# Reading a Nanobody Interface on a Cupin Protein

The nanobody covers a patch of loops on a Cupin type-2 domain-containing protein from unclassified Nitrospirota, where proline and aromatic rings lie beside positively charged side chains.

Target sequence: MDRFPEFIRDTANAVASRYRSEGVHGYVFDGAKGAQAVLFECHAGGVSKEHVHPFDEYFLVIQGEYTLGIEGREITMKAGQEYHIPPGVPHDGRFIPGTRTINVFGGKRAEREG

Starting nanobody: QVQLVESGGGLVQAGGSLRLSCAASGSISSFLAMGWYRQAPGKQRELVAAITSGGIINYADSVKGRFTLSRDNAKNTVYLQMNSLKPEDTAVYYCNVQDDESYWGQGTQVTVSS

Computed backbone of the complex, before any changes:
């Protein structure tokens, strides 16, 4: 499938625009202790600005290609590949049009639009 | 714009204590995480201790039981009480506030002599 099902893409779950690149849509689901799962649809391709968080991140590429910049190196990930980012490690990313990912954070990574 | 004012660094003998403070000022209405990172010469910046917006405090394993992070919500200030200091703790300590953007202080040197 090229899009997440409609129940995921409810605008009430949508990541607020200041926490995402233009042309990227994210849908937030809450876990225990403030954890968040975010399902991203990256229609136009783009970048994720370098950031850091004091909690773990685990993510999986569902479709497309995501290039992670971390610890002075780049890691290109394709569908079915996963990565664990330890707490406190700065990282950025870039991705091609049509990329979809599922990212799970051990804490709050983004606000919702509403 | 967010401004971070760090203080409390210095030279101390092994086994001694220091208390770092970081006051955040400016247009800060919310944050996702706030805390301390450190960087020793020739090493990458690493998490020391940080508090999330939900109140969870994460410590690096190397400092657990020796360092204590605390926060004064009214002053947007975090403190790092560093006890039982070791030469391995020698580094520049940076305050970080993470929201949609990452804000860093200028750093304060901590030097632990044997």
């Amino acid at each position: 499938m090229d899009r997440f099902p409609e129940f995921i893409r409810d605008t009430a779950n949508a990541v607020a625009s200041r926490y995402r690149s233009e042309g990227v849509h994210g849908y937030v689901f809450d876990g225990a202790k403030g954890a968040q799962a975010v399902l991203f649809e990256c229609h136009a391709g783009g970048v994720s600005k370098e950031h850091v968080h004091p909690f773990d991140e685990y993510f999986l590429v569902i479709q497309g290609e995501y290039t992670l910049g971390i610890e002075g190196r780049e890691i290109t990930m394709k569908a079915g590949q996963e990565y664990h980012i330890p707490p406190g490690v700065p990282h950025d990313g870039r991705f091609i049009p049509g990329t979809r990912t599922i990212n799970v954070f051990g804490g709050k990574r983004a606000e919702r639009e509403g | 714009q967010v401004q971070l004012v760090e203080s409390g660094g210095g030279l101390v003998q092994a086994g001694g204590s220091l208390r770092l403070s970081c006051a955040a000022s400016g247009s800060i209405s919310s944050f996702l995480a706030m805390g301390w990172y450190r960087q020793a010469p020739g090493k990458q910046r690493e998490l020391v201790a940080a508090i999330t917006s939900g109140g969870i405090i994460n410590y690096a394993d190397s400092v657990k039981g020796r360092f204590t992070l605390s926060r004064d919500n009214a002053k947007n200030t975090v403190y790092l009480q560093m006890n039982s200091l070791k030469p391995e703790d020698t580094a520049v300590y940076y305050c970080n506030v993470q929201d949609d953007e990452s804000y860093w202080g200028q750093g304060t040197q901590v030097t632990v002599s044997s």

All structures and outcomes here are computed predictions, and none comes from a binding experiment. Residues are numbered sequentially along each chain, not by an antibody scheme. Every replacement is made in the binder, on the best design so far, called the current lead. CDR1, CDR2 and CDR3 are the binder's recognition loops.

## N to Y at position 58

In CDR2, N58 hydrogen-bonds to the backbone of target P54. How does tyrosine compare?

Result: The modelled interaction gets stronger, and this variant becomes the current lead. Y58 rests against target P54 and F55 and hydrogen-bonds to the G106 backbone. Its ring probably covers this nonpolar patch better.

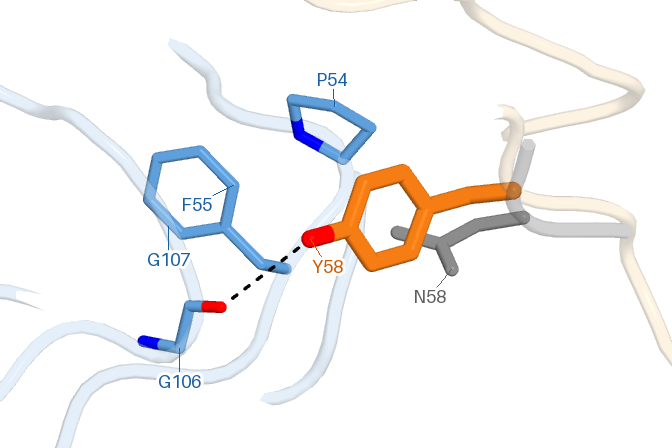
N to Y at position 58, with the old side chain gray, the new one orange, and target P54, F55 and G106 blue. Here and below, any dashes link polar atoms that lie close in one sampled model; only those that persist from model to model count as bonds in the text.

## Q to F at position 98

Q98 in CDR3 touches target H51 and V52, hydrogen-bonding to the latter's backbone. What does phenylalanine do?

Result: It is predicted to be tolerated, with no clear gain, and is not kept. F98 meets target H51, H53 and R109. Binder S102 takes over the backbone bond, which may offset the loss.

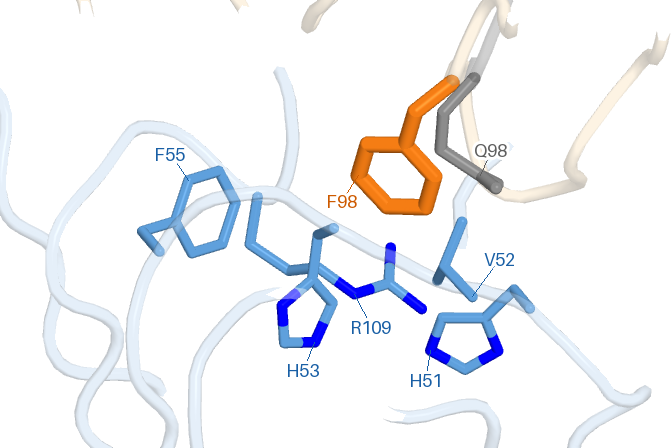
Q to F at position 98, with target H51, V52, H53 and R109.

## Y to N at position 58, Q to G at position 98, D to Y at position 100

Y58 contacts target P54, F55 and G106, Q98 contacts H51 and V52, and CDR3's D100 contacts R18 and Y19. What if they become asparagine, glycine and tyrosine?

Result: The variant underperforms badly in silico. Y100 reaches target Y19, R20, S21 and R109, but G98 has no stable partner and N58 only bonds to the P54 backbone. Lost packing may outweigh the gains.

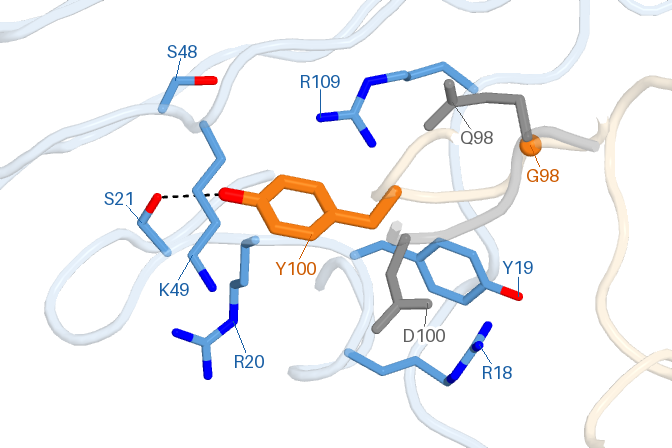
Q to G at position 98 and D to Y at position 100, with target Y19, R20, S21 and R109.

## L to Y at position 32

L32 in CDR1 lies against target Y19, K108 and R109. How does tyrosine fare?

Result: The modelled interaction gets much weaker. Y32 meets target H53 and F55 and hydrogen-bonds to R109, while binder Q98 loses its H51 contact and V52 bond. The ring may crowd CDR3.

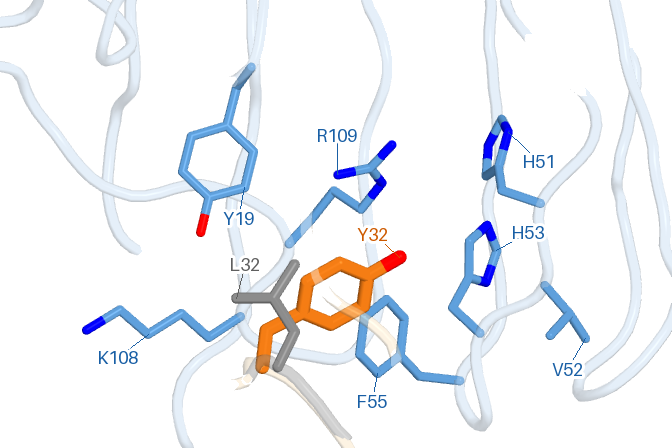
L to Y at position 32, with target Y19, H53, F55 and R109.

## T to I at position 52

T52 in CDR2 touches target F55. What follows from isoleucine?

Result: This replacement is predicted to be damaging, although I52 touches both target P54 and F55. The contacts do not explain the decline.

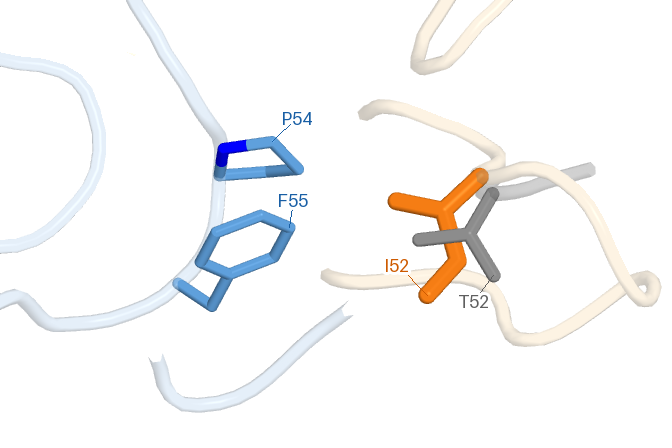
T to I at position 52, with target P54 and F55.

## D to F at position 100

D100 forms a salt bridge with target R18 and touches Y19. What happens with phenylalanine?

Result: The modelled interaction is about unchanged, and the current lead stays. F100 lies along target R18, Y19 and R20, so packing may compensate for the lost charge pair.

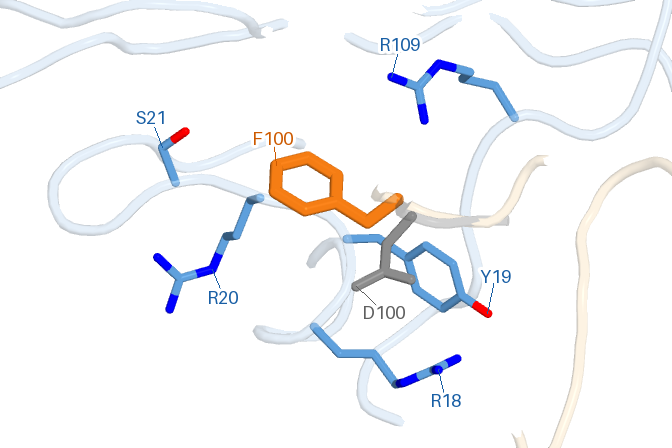
D to F at position 100, with target R18, Y19 and R20.

## L to D at position 32

L32 touches target Y19 and the positively charged K108 and R109. How does aspartate compare?

Result: It underperforms in silico. D32 gives up those contacts for a salt bridge with target R18, apparently a poor exchange for nonpolar packing.

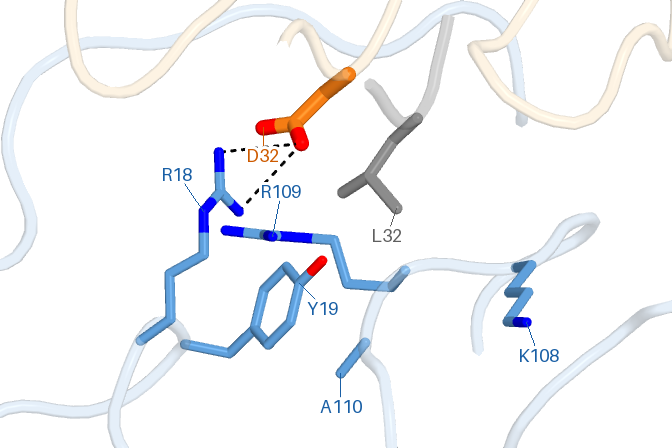
L to D at position 32, with target R18, Y19, K108 and R109.

## L to W at position 32

What if tryptophan takes leucine's place against target Y19, K108 and R109?

Result: The replacement is predicted to be very damaging. W32 touches target Y19, H51 and R109, but binder Q98 and D99 lose hydrogen bonds. As with tyrosine, bulk seems to disturb CDR3.

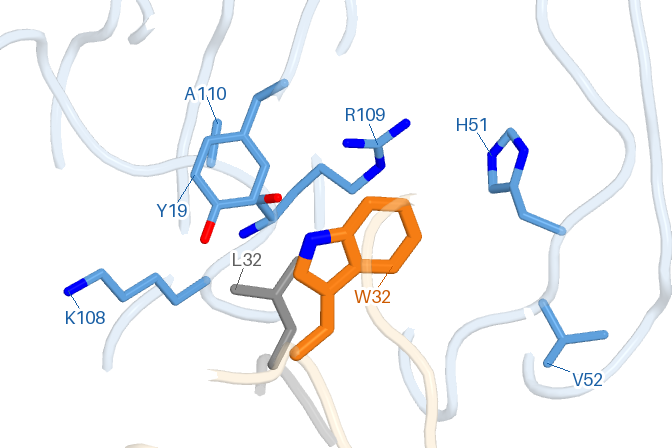
L to W at position 32, with target Y19, H51 and R109.

## A to S at position 50

A50 in CDR2 sits against target P54. What does serine's added hydroxyl do?

Result: The modelled interaction gets far weaker, and the binder cannot be placed reliably. There may be too little room for a hydroxyl beside the proline.

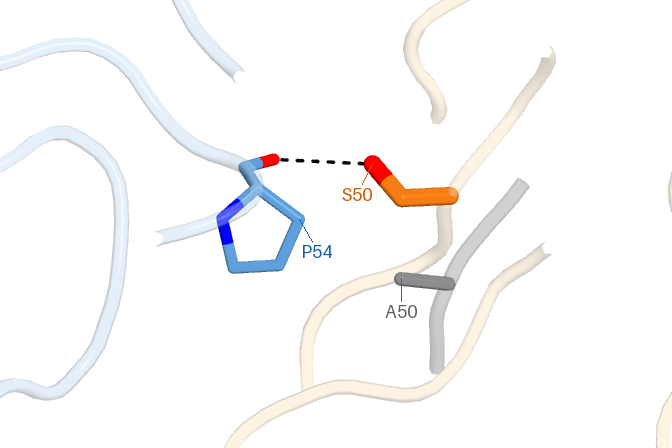
A to S at position 50, with target P54.

## S to T at position 30, L to H at position 32, Y to S at position 58

CDR1's S30 grazes target R18 and Y19, L32 touches Y19, K108 and R109, and Y58 contacts P54, F55 and G106. How do threonine, histidine and serine fare together?

Result: They underperform severely in silico, leaving the binding geometry uncertain. Removing the leucine and tyrosine packing may contribute, but the effects cannot be separated.

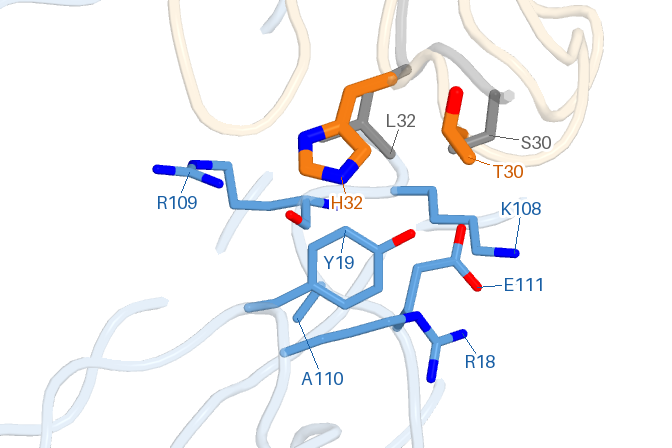
S to T at position 30 and L to H at position 32, with target R18, Y19, K108 and R109.

## D to V at position 99

D99 in CDR3 forms a salt bridge with target R18 and a hydrogen bond with Y19. What does valine change?

Result: The modelled interaction gets much weaker. V99 finds no lasting partner, suggesting that the carboxylate anchors this loop.

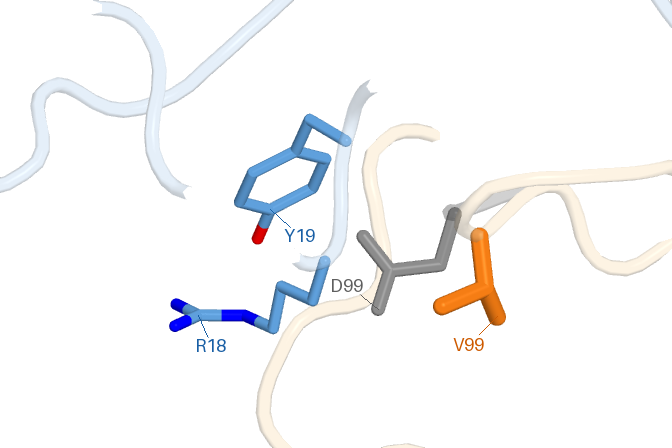
D to V at position 99, with target R18 and Y19.

## T to F at position 52

T52 rests on target F55. What happens when phenylalanine brings its own ring?

Result: It is predicted to be highly damaging, and no dependable arrangement emerges. Together with isoleucine, this suggests a penalty that grows with size.

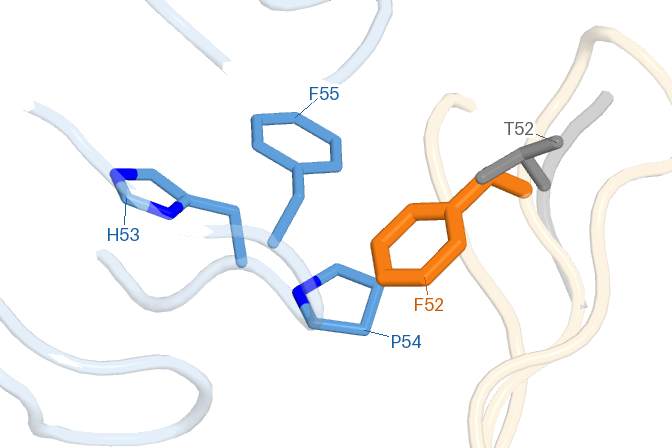
T to F at position 52, overlaid on the earlier design's pose, with target H53, P54 and F55.

## S to Y at position 29, Q to F at position 98, D to Y at position 100

CDR1's S29 has no consistent partner, Q98 contacts target H51 and V52, and D100 contacts R18 and Y19. What if all become aromatic?

Result: The variant outperforms in silico and becomes the current lead. Y29 brushes target R18, while F98 meets H51, H53, F55 and R109. Y100 lies against target Y19, R20 and R109 and bonds to the S21 backbone, and binder S102 bonds to the V52 backbone. Rings plausibly suit these flat aromatic and arginine groups, though no single replacement can take the credit.

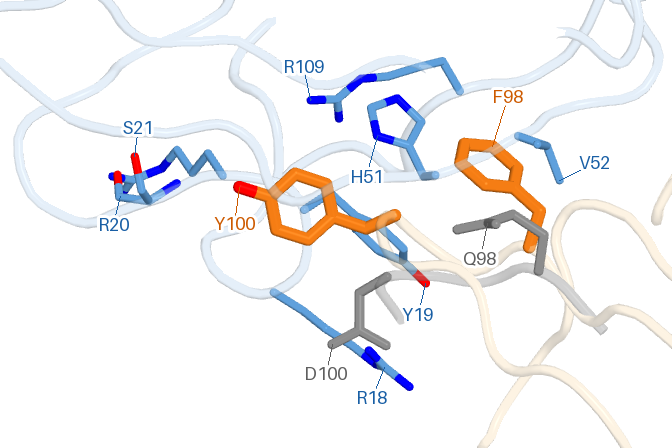
Q to F at position 98 and D to Y at position 100, with target Y19, R20, S21, H51 and R109.

## A to T at position 50

A50 still touches target P54. How does branched threonine compare?

Result: The modelled interaction gets far weaker. T50 keeps that contact, but binder D99 loses its salt bridge, L32 leaves target Y19, and Y100 shifts partners. Extra bulk may tilt the binder.

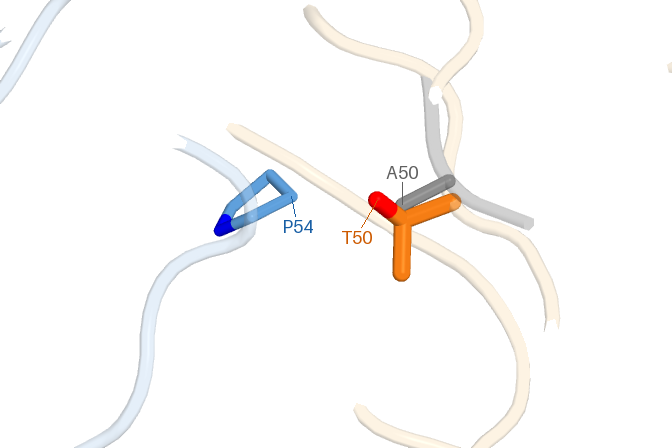
A to T at position 50, with target P54.

## A to W at position 50, S to D at position 53, E to Y at position 101

A50 touches target P54, CDR2's S53 grazes K108, and CDR3's E101 pairs with K49. What do tryptophan, aspartate and tyrosine do?

Result: The combination is predicted to be very damaging and yields no trustworthy placement. Crowding at position 50 is a plausible but unisolated cause.

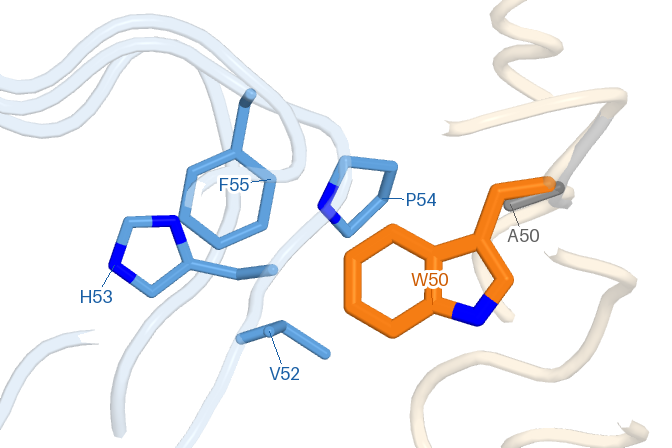
A to W at position 50, overlaid on the earlier design's pose, with target P54 and F55.

## Y to N at position 58, F to L at position 98, E to A at position 101

Y58 contacts target P54, F55 and G106, F98 meets H51, H53, F55 and R109, and E101 pairs with K49. How do asparagine, leucine and alanine compare?

Result: In silico they underperform by a wide margin, with the binder's position unresolved. Losing rings and a charge together probably removes too much support.

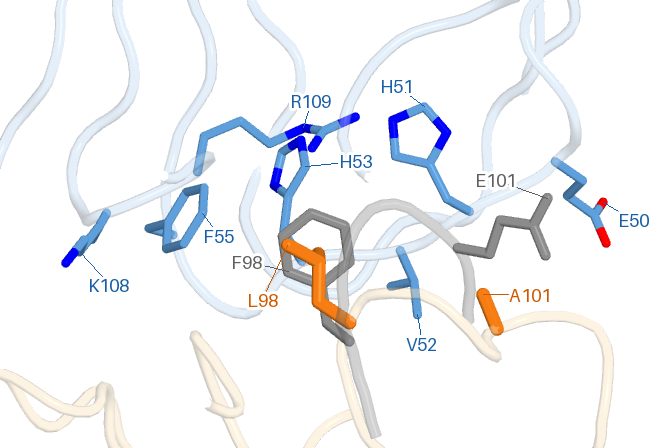
F to L at position 98 and E to A at position 101, with target H51, H53, F55 and R109.

## A to L at position 50, D to R at position 99, S to Y at position 102

A50 touches target P54, D99 engages R18 and Y19, and CDR3's S102 contacts H51 and V52. What follows from leucine, arginine and tyrosine?

Result: The modelled interaction gets much weaker, and its geometry is unclear. Added bulk and repulsion from target R18 could both contribute.

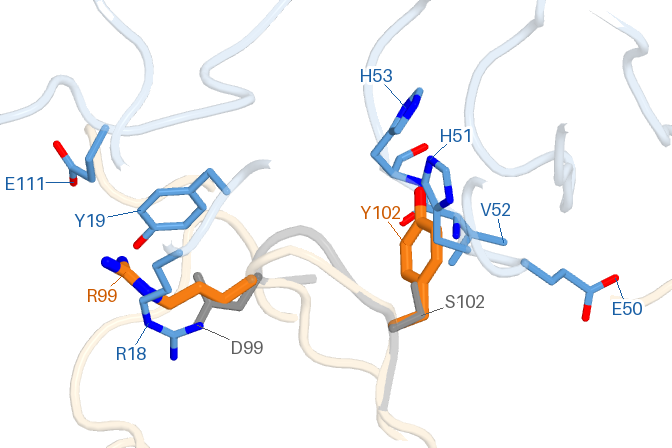
D to R at position 99 and S to Y at position 102, overlaid on the earlier design's pose, with target R18, Y19, H51 and V52.

## A to G at position 50

A50 rests against target P54. What happens when glycine removes its methyl group?

Result: The replacement is predicted to be advantageous and is kept. G50 only skims P54. Binder L47 reaches target P87 and binder S30 hydrogen-bonds to target Y19 and E111, although Y58 loses its G106 bond. The freed space may let the binder settle more favorably.

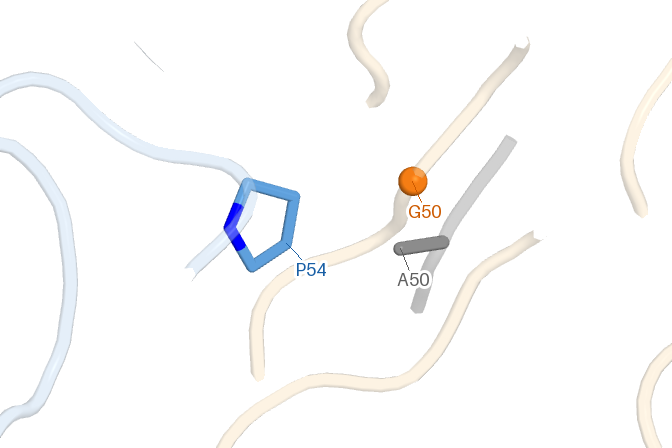
A to G at position 50, with target P54.

## What this target wants

The best design overall far outperforms the start in silico. It carries S to Y at position 29, A to G at position 50, N to Y at position 58, Q to F at position 98 and D to Y at position 100.

Final nanobody: QVQLVESGGGLVQAGGSLRLSCAASGSIYSFLAMGWYRQAPGKQRELVAGITSGGIIYYADSVKGRFTLSRDNAKNTVYLQMNSLKPEDTAVYYCNVFDYESYWGQGTQVTVSS

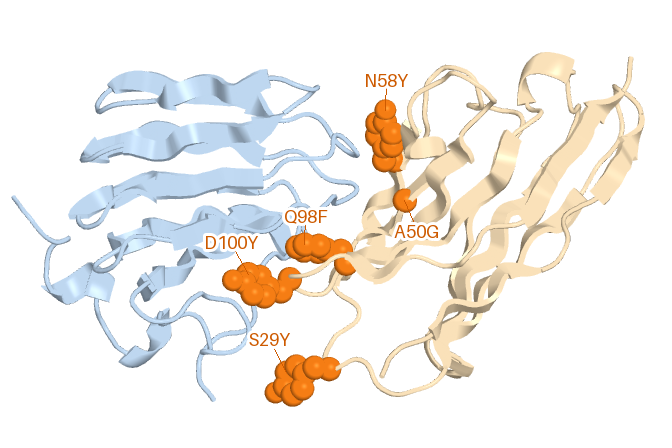
The final complex, with the target pale blue, the binder pale orange and side chains that differ from the start as orange spheres.

The predictions favor aromatic packing around a charged anchor, binder D99, which holds target R18 and Y19. In the final model, binder Y29 and Y100 cover that same loop and F98 meets target H53 and F55, though these rings show a benefit only as a set. Tyrosine is also favored at position 58, where it ends up against target P87. Binder S102 bonds to the target V52 backbone, while framework Y37, L47 and W104 add packing nearby.

Facing target P54 and F55, the predictions favor small residues: glycine at position 50 and threonine at 52. Position 32 does best with medium-sized, nonpolar leucine. The changes to avoid are added bulk at 50 or 52, large rings or a negative charge at 32, and loss of the carboxylate at 99.